# An antibody Fv against a MaoC-like domain-containing protein

The target is a MaoC-like domain-containing protein from Nocardiaceae.

Target sequence, whose residues carry no prefix: MTVQLPEVRLPLTFQRLIMSAGASRDFAPAHIDPDAARAGGAPGAYADVMFVLAMFERCVGEWAGGRGTLQSLDGITLHGFVLAGEDVVVRGVVTQECDTSTTVDLVLVQAADRRAASATAVVRWEGA

Starting Fv, with heavy (H:) and light (L:) chains each numbered sequentially: VH: QVQLQQSDAELVKPGASVKISCKASGYTFTDYFMHWVKQKPEQGLEWIGYIDPDIGYTKYNEKFKGKATLTADKSSSTAYMQLNSLTSEDSAVYFCKMGGEDYWGQGTTLTVSS VL: DIVMTQSQKFMSTSLGNRVSVTCKASQNVTNNLAWFQQKPGQSPKTLIYSATNRQSGVPDRFTGSGSGTDFTLTINNVQSEDLAEYFCQQKRTAPLTFGGGTKLEIK

In silico complex, binder last:
Amino acid sequence: MTVQLPEVRLPLTFQRLIMSAGASRDFAPAHIDPDAARAGGAPGAYADVMFVLAMFERCVGEWAGGRGTLQSLDGITLHGFVLAGEDVVVRGVVTQECDTSTTVDLVLVQAADRRAASATAVVRWEGA
Amino acid sequence: QVQLQQSDAELVKPGASVKISCKASGYTFTDYFMHWVKQKPEQGLEWIGYIDPDIGYTKYNEKFKGKATLTADKSSSTAYMQLNSLTSEDSAVYFCKMGGEDYWGQGTTLTVSS
Amino acid sequence: DIVMTQSQKFMSTSLGNRVSVTCKASQNVTNNLAWFQQKPGQSPKTLIYSATNRQSGVPDRFTGSGSGTDFTLTINNVQSEDLAEYFCQQKRTAPLTFGGGTKLEIK
Repeated sequence: MTVQLPEVRLPLTFQRLIMSAGASRDFAPAHIDPDAARAGGAPGAYADVMFVLAMFERCVGEWAGGRGTLQSLDGITLHGFVLAGEDVVVRGVVTQECDTSTTVDLVLVQAADRRAASATAVVRWEGA
Repeated sequence: QVQLQQSDAELVKPGASVKISCKASGYTFTDYFMHWVKQKPEQGLEWIGYIDPDIGYTKYNEKFKGKATLTADKSSSTAYMQLNSLTSEDSAVYFCKMGGEDYWGQGTTLTVSS
Repeated sequence: DIVMTQSQKFMSTSLGNRVSVTCKASQNVTNNLAWFQQKPGQSPKTLIYSATNRQSGVPDRFTGSGSGTDFTLTINNVQSEDLAEYFCQQKRTAPLTFGGGTKLEIK
């Protein structure tokens, strides 16, 4: 196995979910109202895709520090809902390293081992 | 039906290594983490770690770092656990367990004896 | 590490009775707790996930309750096949620790 990124953990409270909806201006009822989410078939209120992208960006950014930037985030897949009331954990594994870039596979997990989302990131490293 | 079929019981000498397999069927192997658990009668159940078979991410109980190595082969839908530098303290039943819905393998008995 | 404590190592009951197995976490695990049943010589079997949700195929006389740090598995109308050891496991934070187990005996 190759390099694993430091994980990022965030309690996804309902309050944090509402703040995320405000920041992204995505007030679809399922993201701010648990009863509306259940009426639509979800177990409860859940985060939008912009929250997921932000969490992946945070994981990469904390690992890269000031030395690199997220160049692309591809193959974004939602495997299930990212639910309020549970921790969000983002993990990454380096899959390829080139002179100026690194490729990382990312997964967003809840309940210790439930995969909710995944993506592939390319990080560009700044010259010395 | 979800099924986790583990390799046969092992009798090995101290200092050796062993690799236990867990072949999954009845579900998409890469959709769920694979956990490993040690059971000794006097010490109960201990979580060893898991592997995400899709991306290869592993997480270990600190107690088992250096002792256990988890791998997965997507093409055969098989997870593996290698145990190194075996001692009598490693004699136990070892289970694989599918994450999420928590289906268990039948267990593999490891006996470390001189 | 989160310590999971099952304070009763052994419990004895009669057929038809109600019994409660308790599990206490040293830290908040939210609802990330599972209950397992293990009969002698067998692999563990999942009874309850997410603290309160019964696994498919598990009789409705098994119920899980609690959240945070205090959890209970209740077995109503105990049957002879319920002779087993019962374990909790927290699934919030690695290492994913188990309780010490509670052996249920039926007199």

All structures and outcomes here come from computation, and none is measured in an experiment.

## The heavy-chain loops around target R91 and D113

Step 1. In CDR-H1, H:F33 rests against target D113. Is binding preserved in the H:F33->Y variant?

Prediction: preserved and improved. The tyrosine hydrogen-bonds to R91, lies against R91, V109 and D113, and makes a backbone hydrogen bond with D113. The pose shifts, giving H:D31 a salt bridge to R115 while H:K59 loses its own to E7, so the gain may reflect more than the added hydroxyl. This variant becomes the parent sequence.

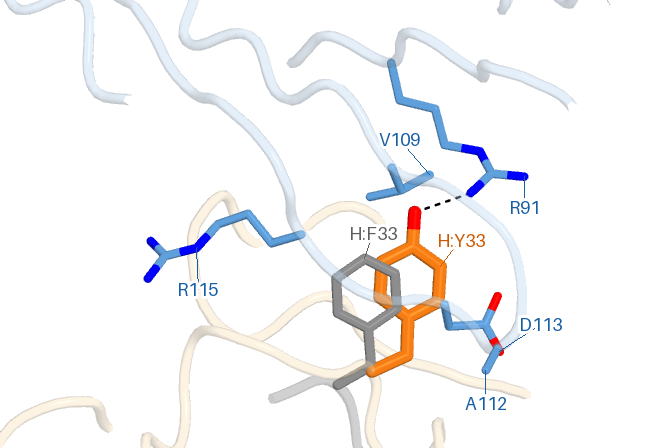
H:F33->Y, with the old side chain gray, the new one orange, and target R91, V109, A112, D113 and R115 blue. Throughout, dashed lines are the polar contacts of just the one model drawn; only those that persist from model to model count as bonds in the text.

Step 2. H:G99 in CDR-H3 only grazes A112. Will the target be bound less tightly after H:G99->P?

Prediction: no, about equally tightly. Proline settles against A112 and D113, but neighbouring H:G100 loses its backbone hydrogen bond with A112, and the two effects may cancel. The parent sequence keeps glycine.

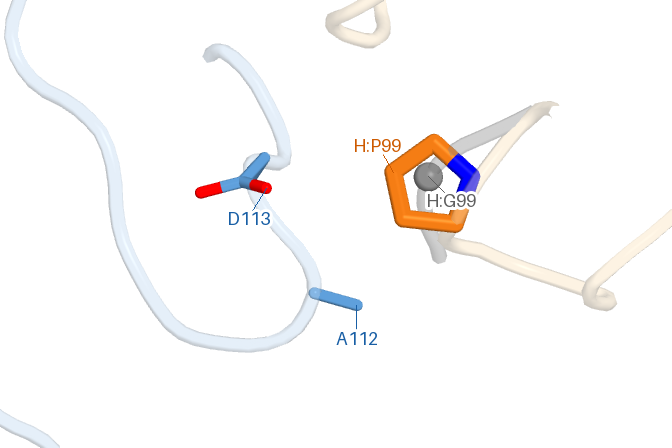
H:G99->P beside target A112 and D113.

Step 3. The ring of H:Y57 in CDR-H2 lies across Q4, R91 and V93. Does the H:Y57->L variant still hold onto the target as well as before?

Prediction: no, it holds on less well. Leucine reaches the same residues, but H:T58 loses a hydrogen bond to Q4 and H:I55 loses contact with G92. New light-chain hydrogen bonds do not compensate. A flat ring probably fits here better than a branched chain, and tyrosine stays.

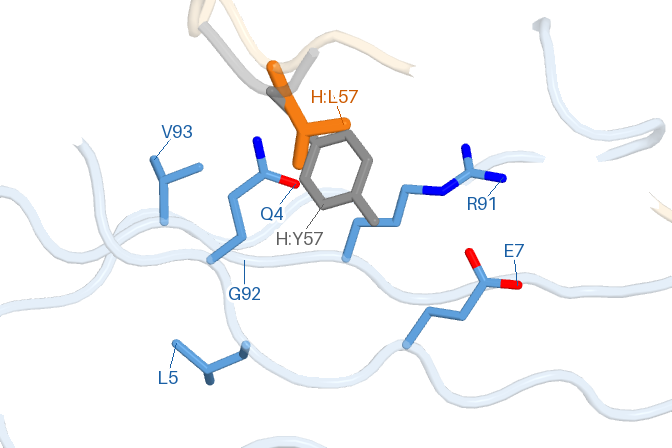
H:Y57->L with target Q4, R91, G92 and V93.

Step 4. H:G100 in CDR-H3 meets A112 through a hydrogen bond between backbones. Suppose we introduce H:G100->Q: what happens to binding?

Prediction: binding increases. Glutamine hydrogen-bonds to D113 and leans on R114, plausibly using a polar patch that glycine cannot reach. As the pose shifts, H:D52 replaces H:D31 as the salt-bridge partner of R115, and H:K59 regains E7, though it also nears the like-charged R91. The mutation joins the parent sequence.

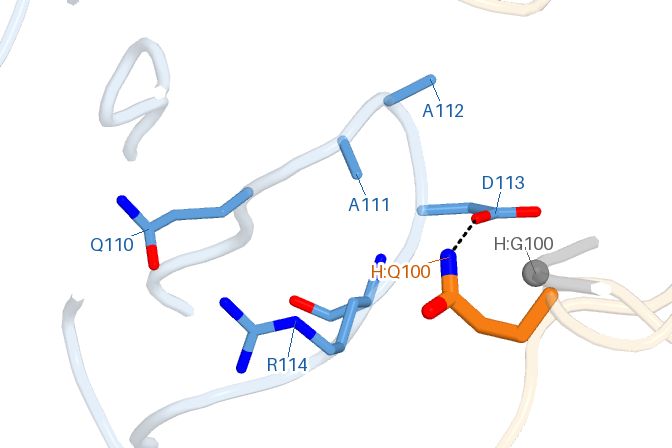
H:G100->Q with target A112, D113 and R114.

Step 5. H:Y33 now hydrogen-bonds to R91 and touches D113 and R115. Is binding preserved in the H:Y33->K variant?

Prediction: no, it is greatly reduced. Lysine forms a salt bridge with D113 but brings a positive charge close to R91. The pose moves, and H:D52 loses its bridge to R115. The nearby arginines seem to matter more than the aspartate, and the mutation is dropped.

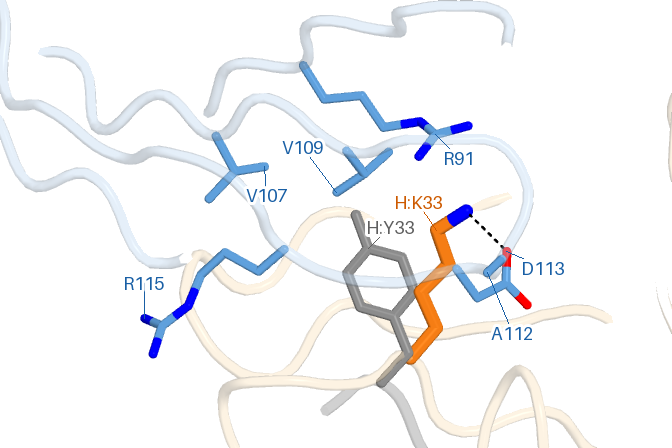
H:Y33->K among target R91, D113 and R115.

## The light-chain edge and the heavy-chain tyrosines

Step 6. L:N32 in CDR-L1 hydrogen-bonds to E86. Will the target be bound less tightly after L:N32->V?

Prediction: yes, less tightly. Valine touches A111, but its side chain cannot donate a hydrogen bond to a carboxylate. That small nonpolar contact is apparently a poor exchange, so asparagine remains.

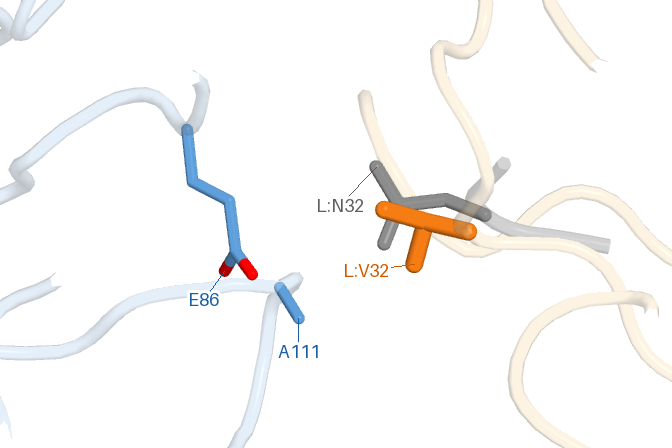
L:N32->V beside target E86 and A111.

Step 7. In the current parent sequence, H:Y57 covers Q4, R91 and V93 and hydrogen-bonds to E7. Does the H:Y57->E variant hold onto the target as well as before?

Prediction: no, it holds on far less well. No reliable pose emerges, so there are no contacts to interpret. Losing the ring and putting a negative charge near E7 are both possible causes. The mutation is discarded.

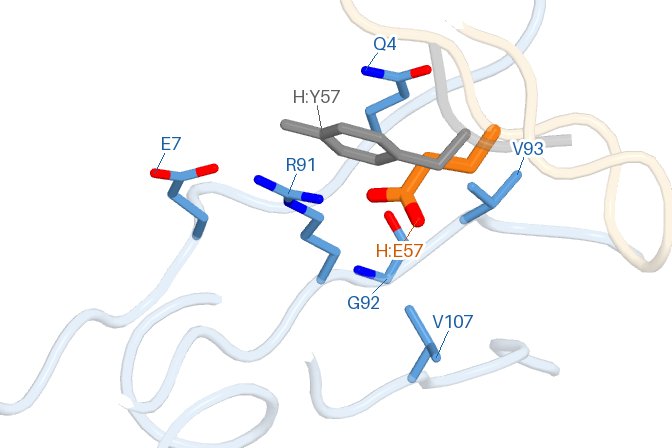
H:Y57->E laid onto the parent's pose, with target Q4, E7, R91 and V93.

Step 8. H:Y33 still sits against D113 and R115, with a hydrogen bond to R91. If we introduce H:Y33->F, what happens to binding?

Prediction: binding stays about where it is. Phenylalanine gives up the hydrogen bond and rests on V109 and D113. Although tyrosine helps in step 1, its hydroxyl appears dispensable with H:Q100 present, which suggests that a mutation's value depends on its background. The parent sequence keeps tyrosine.

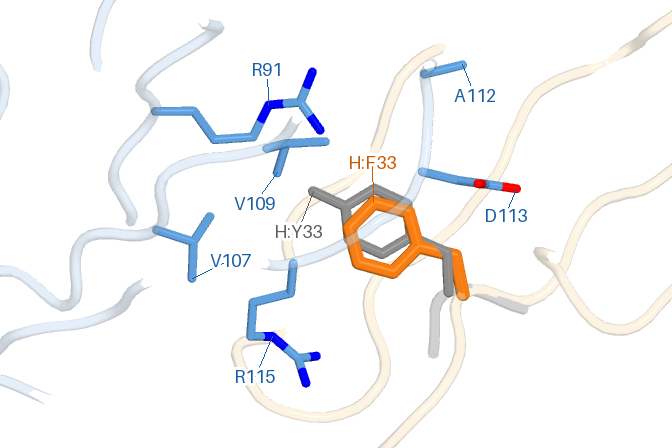
H:Y33->F with target R91, V109, D113 and R115.

Step 9. H:Y50 in CDR-H2 also hydrogen-bonds to R91. Is binding preserved in the H:Y50->Q variant?

Prediction: no, it is sharply reduced. Glutamine bonds to D113 instead, and H:H35 loses its own hydrogen bond to that residue. The likely cost is that one mutation disturbs the hold on both R91 and D113. H:Y50 stays.

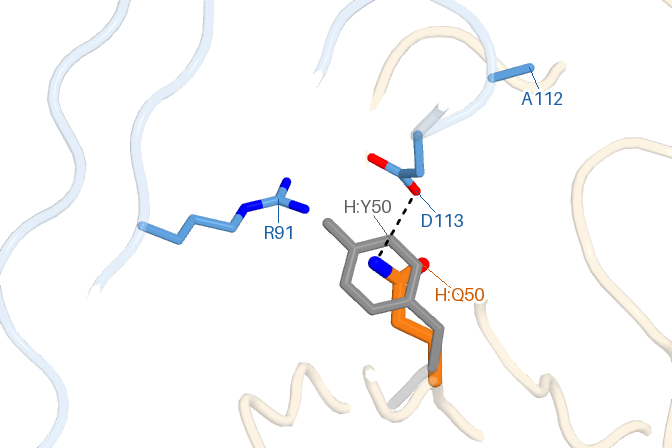
H:Y50->Q near target R91, A112 and D113.

Step 10. L:K91 in CDR-L3 just brushes A111 and A112. Will the target be bound less tightly after L:K91->Y?

Prediction: yes, less tightly. Tyrosine finds no lasting contact with the target. The pose shifts, H:Q100 leaves R114, and the R115 salt bridge passes from H:D52 to H:D31. The effect looks indirect, perhaps from fitting a bulky ring among the loops. Lysine is retained.

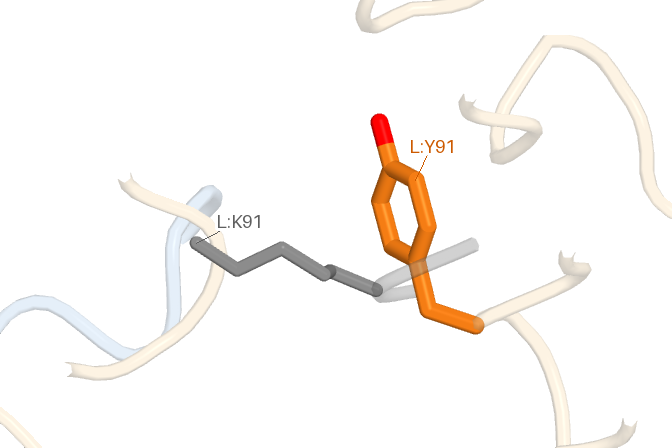
L:K91->Y, with no target residue near enough to be drawn.

## The loops facing target D87, R91 and R115

Step 11. H:D31 only skims R115, H:Y57 covers Q4, R91 and V93 while bonding to E7, and L:R92 in CDR-L3 forms a salt bridge with D87. Does the H:D31->S + H:Y57->F + L:R92->Y variant hold on as well as before?

Prediction: yes, about as well. H:S31 remains marginal, and H:F57 keeps the ring's contacts, touching E7 without a hydrogen bond. L:Y92 trades the salt bridge for contact with E86 and A111 and hydrogen bonds to the backbones of D87 and A112. This fits the idea that the ring of H:Y57 matters more than its hydroxyl, although the mutations could offset one another. None is carried forward.

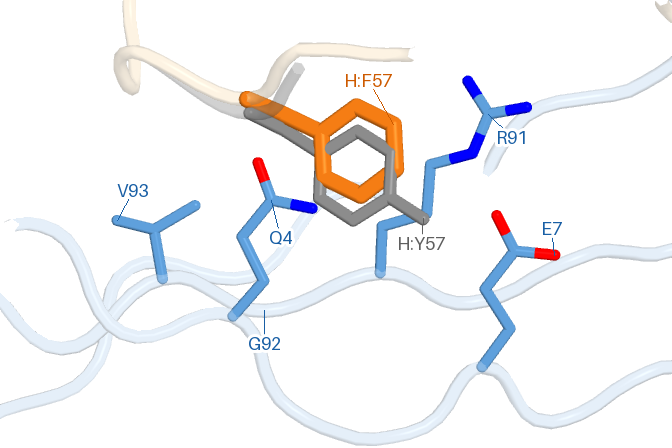
H:Y57->F with target Q4, E7, R91 and V93.

Step 12. H:Y32 has no stable target contact, H:Y33 bonds to R91 and touches D113 and R115, and L:T30 in CDR-L1 hardly reaches E86. Suppose we introduce H:Y32->N + H:Y33->D + L:T30->Y: what happens to binding?

Prediction: binding increases. H:D33 forms salt bridges with both R91 and R115, despite lying against the like-charged D113, and H:D52 gains a bridge to R91. L:Y30 hydrogen-bonds to D87, while H:N32 merely grazes R115. Pairing acids with the arginines is a plausible explanation, consistent with the lysine in step 5, but no mutation here is tested alone. All three enter the parent sequence.

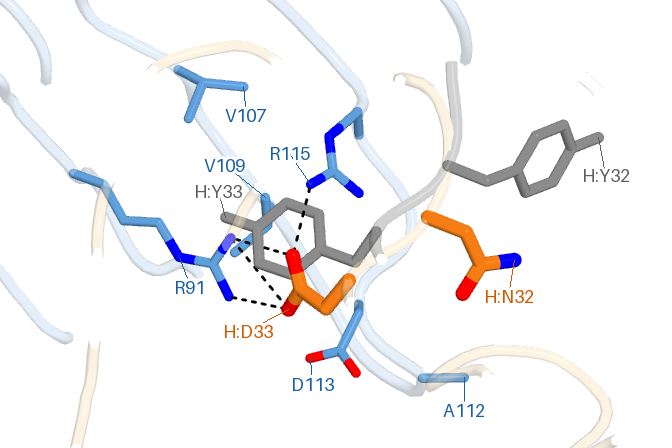
H:Y33->D + H:Y32->N with target R91, D113 and R115.

Step 13. The backbone of H:D31 now hydrogen-bonds to R115, H:Y50 bonds to and rests on R91, and H:K59 in CDR-H2 pairs with E7. Is binding preserved in the H:D31->Y + H:Y50->L + H:K59->N variant?

Prediction: no, it is much reduced. H:Y31 keeps a backbone bond to R115 and reaches target H79, but H:L50 scarcely meets R91 and H:N59 has no steady partner. H:D33 also loses its bridge to R115, and L:Y30 its bond to D87. Removing H:Y50 probably contributes, as in step 9, though its share cannot be separated. The parent sequence is unchanged.

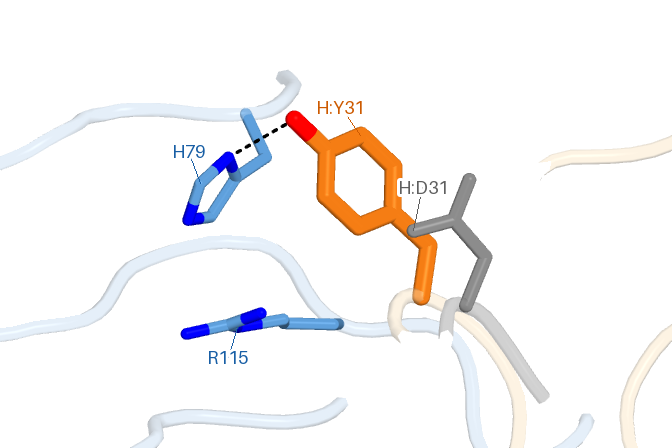
H:D31->Y beside target H79 and R115.

Step 14. H:I55 in CDR-H2 sits on R91 and V93, H:Y57 covers these and Q4, and H:G99 lightly touches A112 and D113. Will the target be bound less tightly after H:I55->T + H:Y57->T + H:G99->Y?

Prediction: yes, far less tightly. The variant has no dependable pose, so any explanation is tentative. The threonines offer less nonpolar surface to V93, and the tyrosine may crowd CDR-H3. All three are set aside.

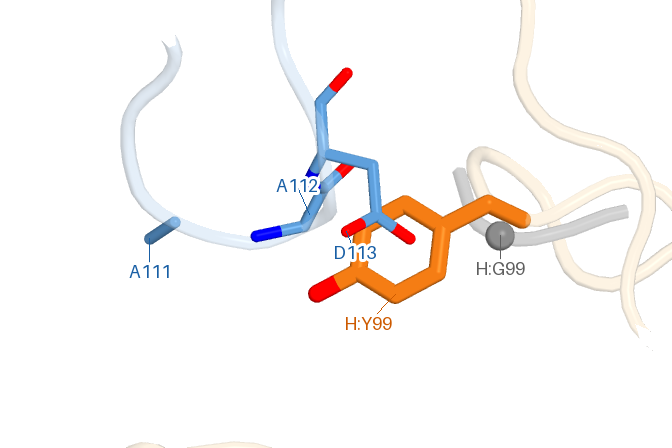
H:G99->Y laid onto the parent's pose, with target A111, A112 and D113.

Step 15. H:Y57 still lies on Q4, R91 and V93, but without the bond to E7 that it has in step 7. In this background, does the H:Y57->E variant hold on as well as before?

Prediction: no, it holds on much less well, again without a trustworthy pose. With no E7 hydrogen bond to lose, the missing ring or the added charge is the likelier cause. Tyrosine stays.

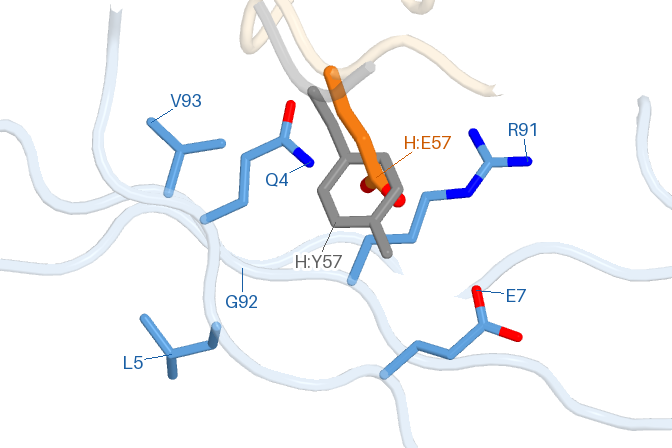
H:Y57->E with target Q4, L5, E7, R91 and V93.

## The interface as a whole

The best design is the parent sequence from step 12, which is predicted to bind far better than the start and has a confidently modelled interface. Its net mutations are H:Y32->N + H:F33->D + H:G100->Q + L:T30->Y.

Final sequence: VH: QVQLQQSDAELVKPGASVKISCKASGYTFTDNDMHWVKQKPEQGLEWIGYIDPDIGYTKYNEKFKGKATLTADKSSSTAYMQLNSLTSEDSAVYFCKMGQEDYWGQGTTLTVSS VL: DIVMTQSQKFMSTSLGNRVSVTCKASQNVYNNLAWFQQKPGQSPKTLIYSATNRQSGVPDRFTGSGSGTDFTLTINNVQSEDLAEYFCQQKRTAPLTFGGGTKLEIK

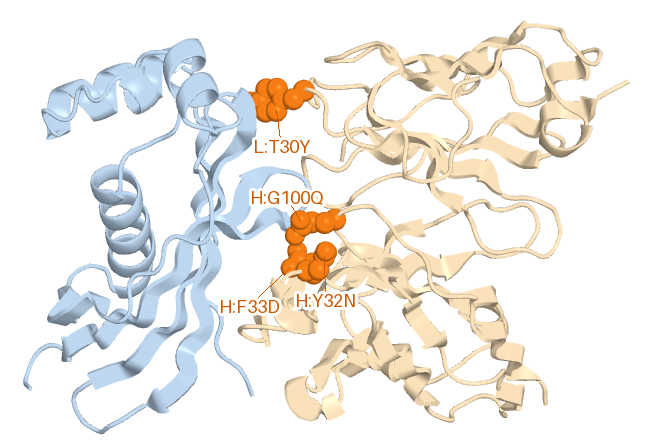
The whole final complex, with the target pale blue, the binder pale orange and side chains that differ from the start as orange spheres.

What, then, does this target want from a binder? The predictions favor surrounding R91 and R115 with acids and hydrogen-bonding groups: H:D33 and H:D52 bridge both arginines, and H:Y50 bonds to R91. They favor an aromatic ring at H:57, which covers V93 together with H:I55, and neutral polar residues near D113, namely H:H35 and H:Q100. At the edges, the favored design meets the target's acids with donors or positive charges: L:N32 for E86, L:Y30 and L:R92 for D87, and H:K59 for E7.

The predictions weigh against lysine at H:33, leucine or especially glutamate at H:57, and giving up the tyrosine at H:50. On the light chain, they disfavor valine at L:32 and a bulky tyrosine at L:91, even though that position hardly meets the target.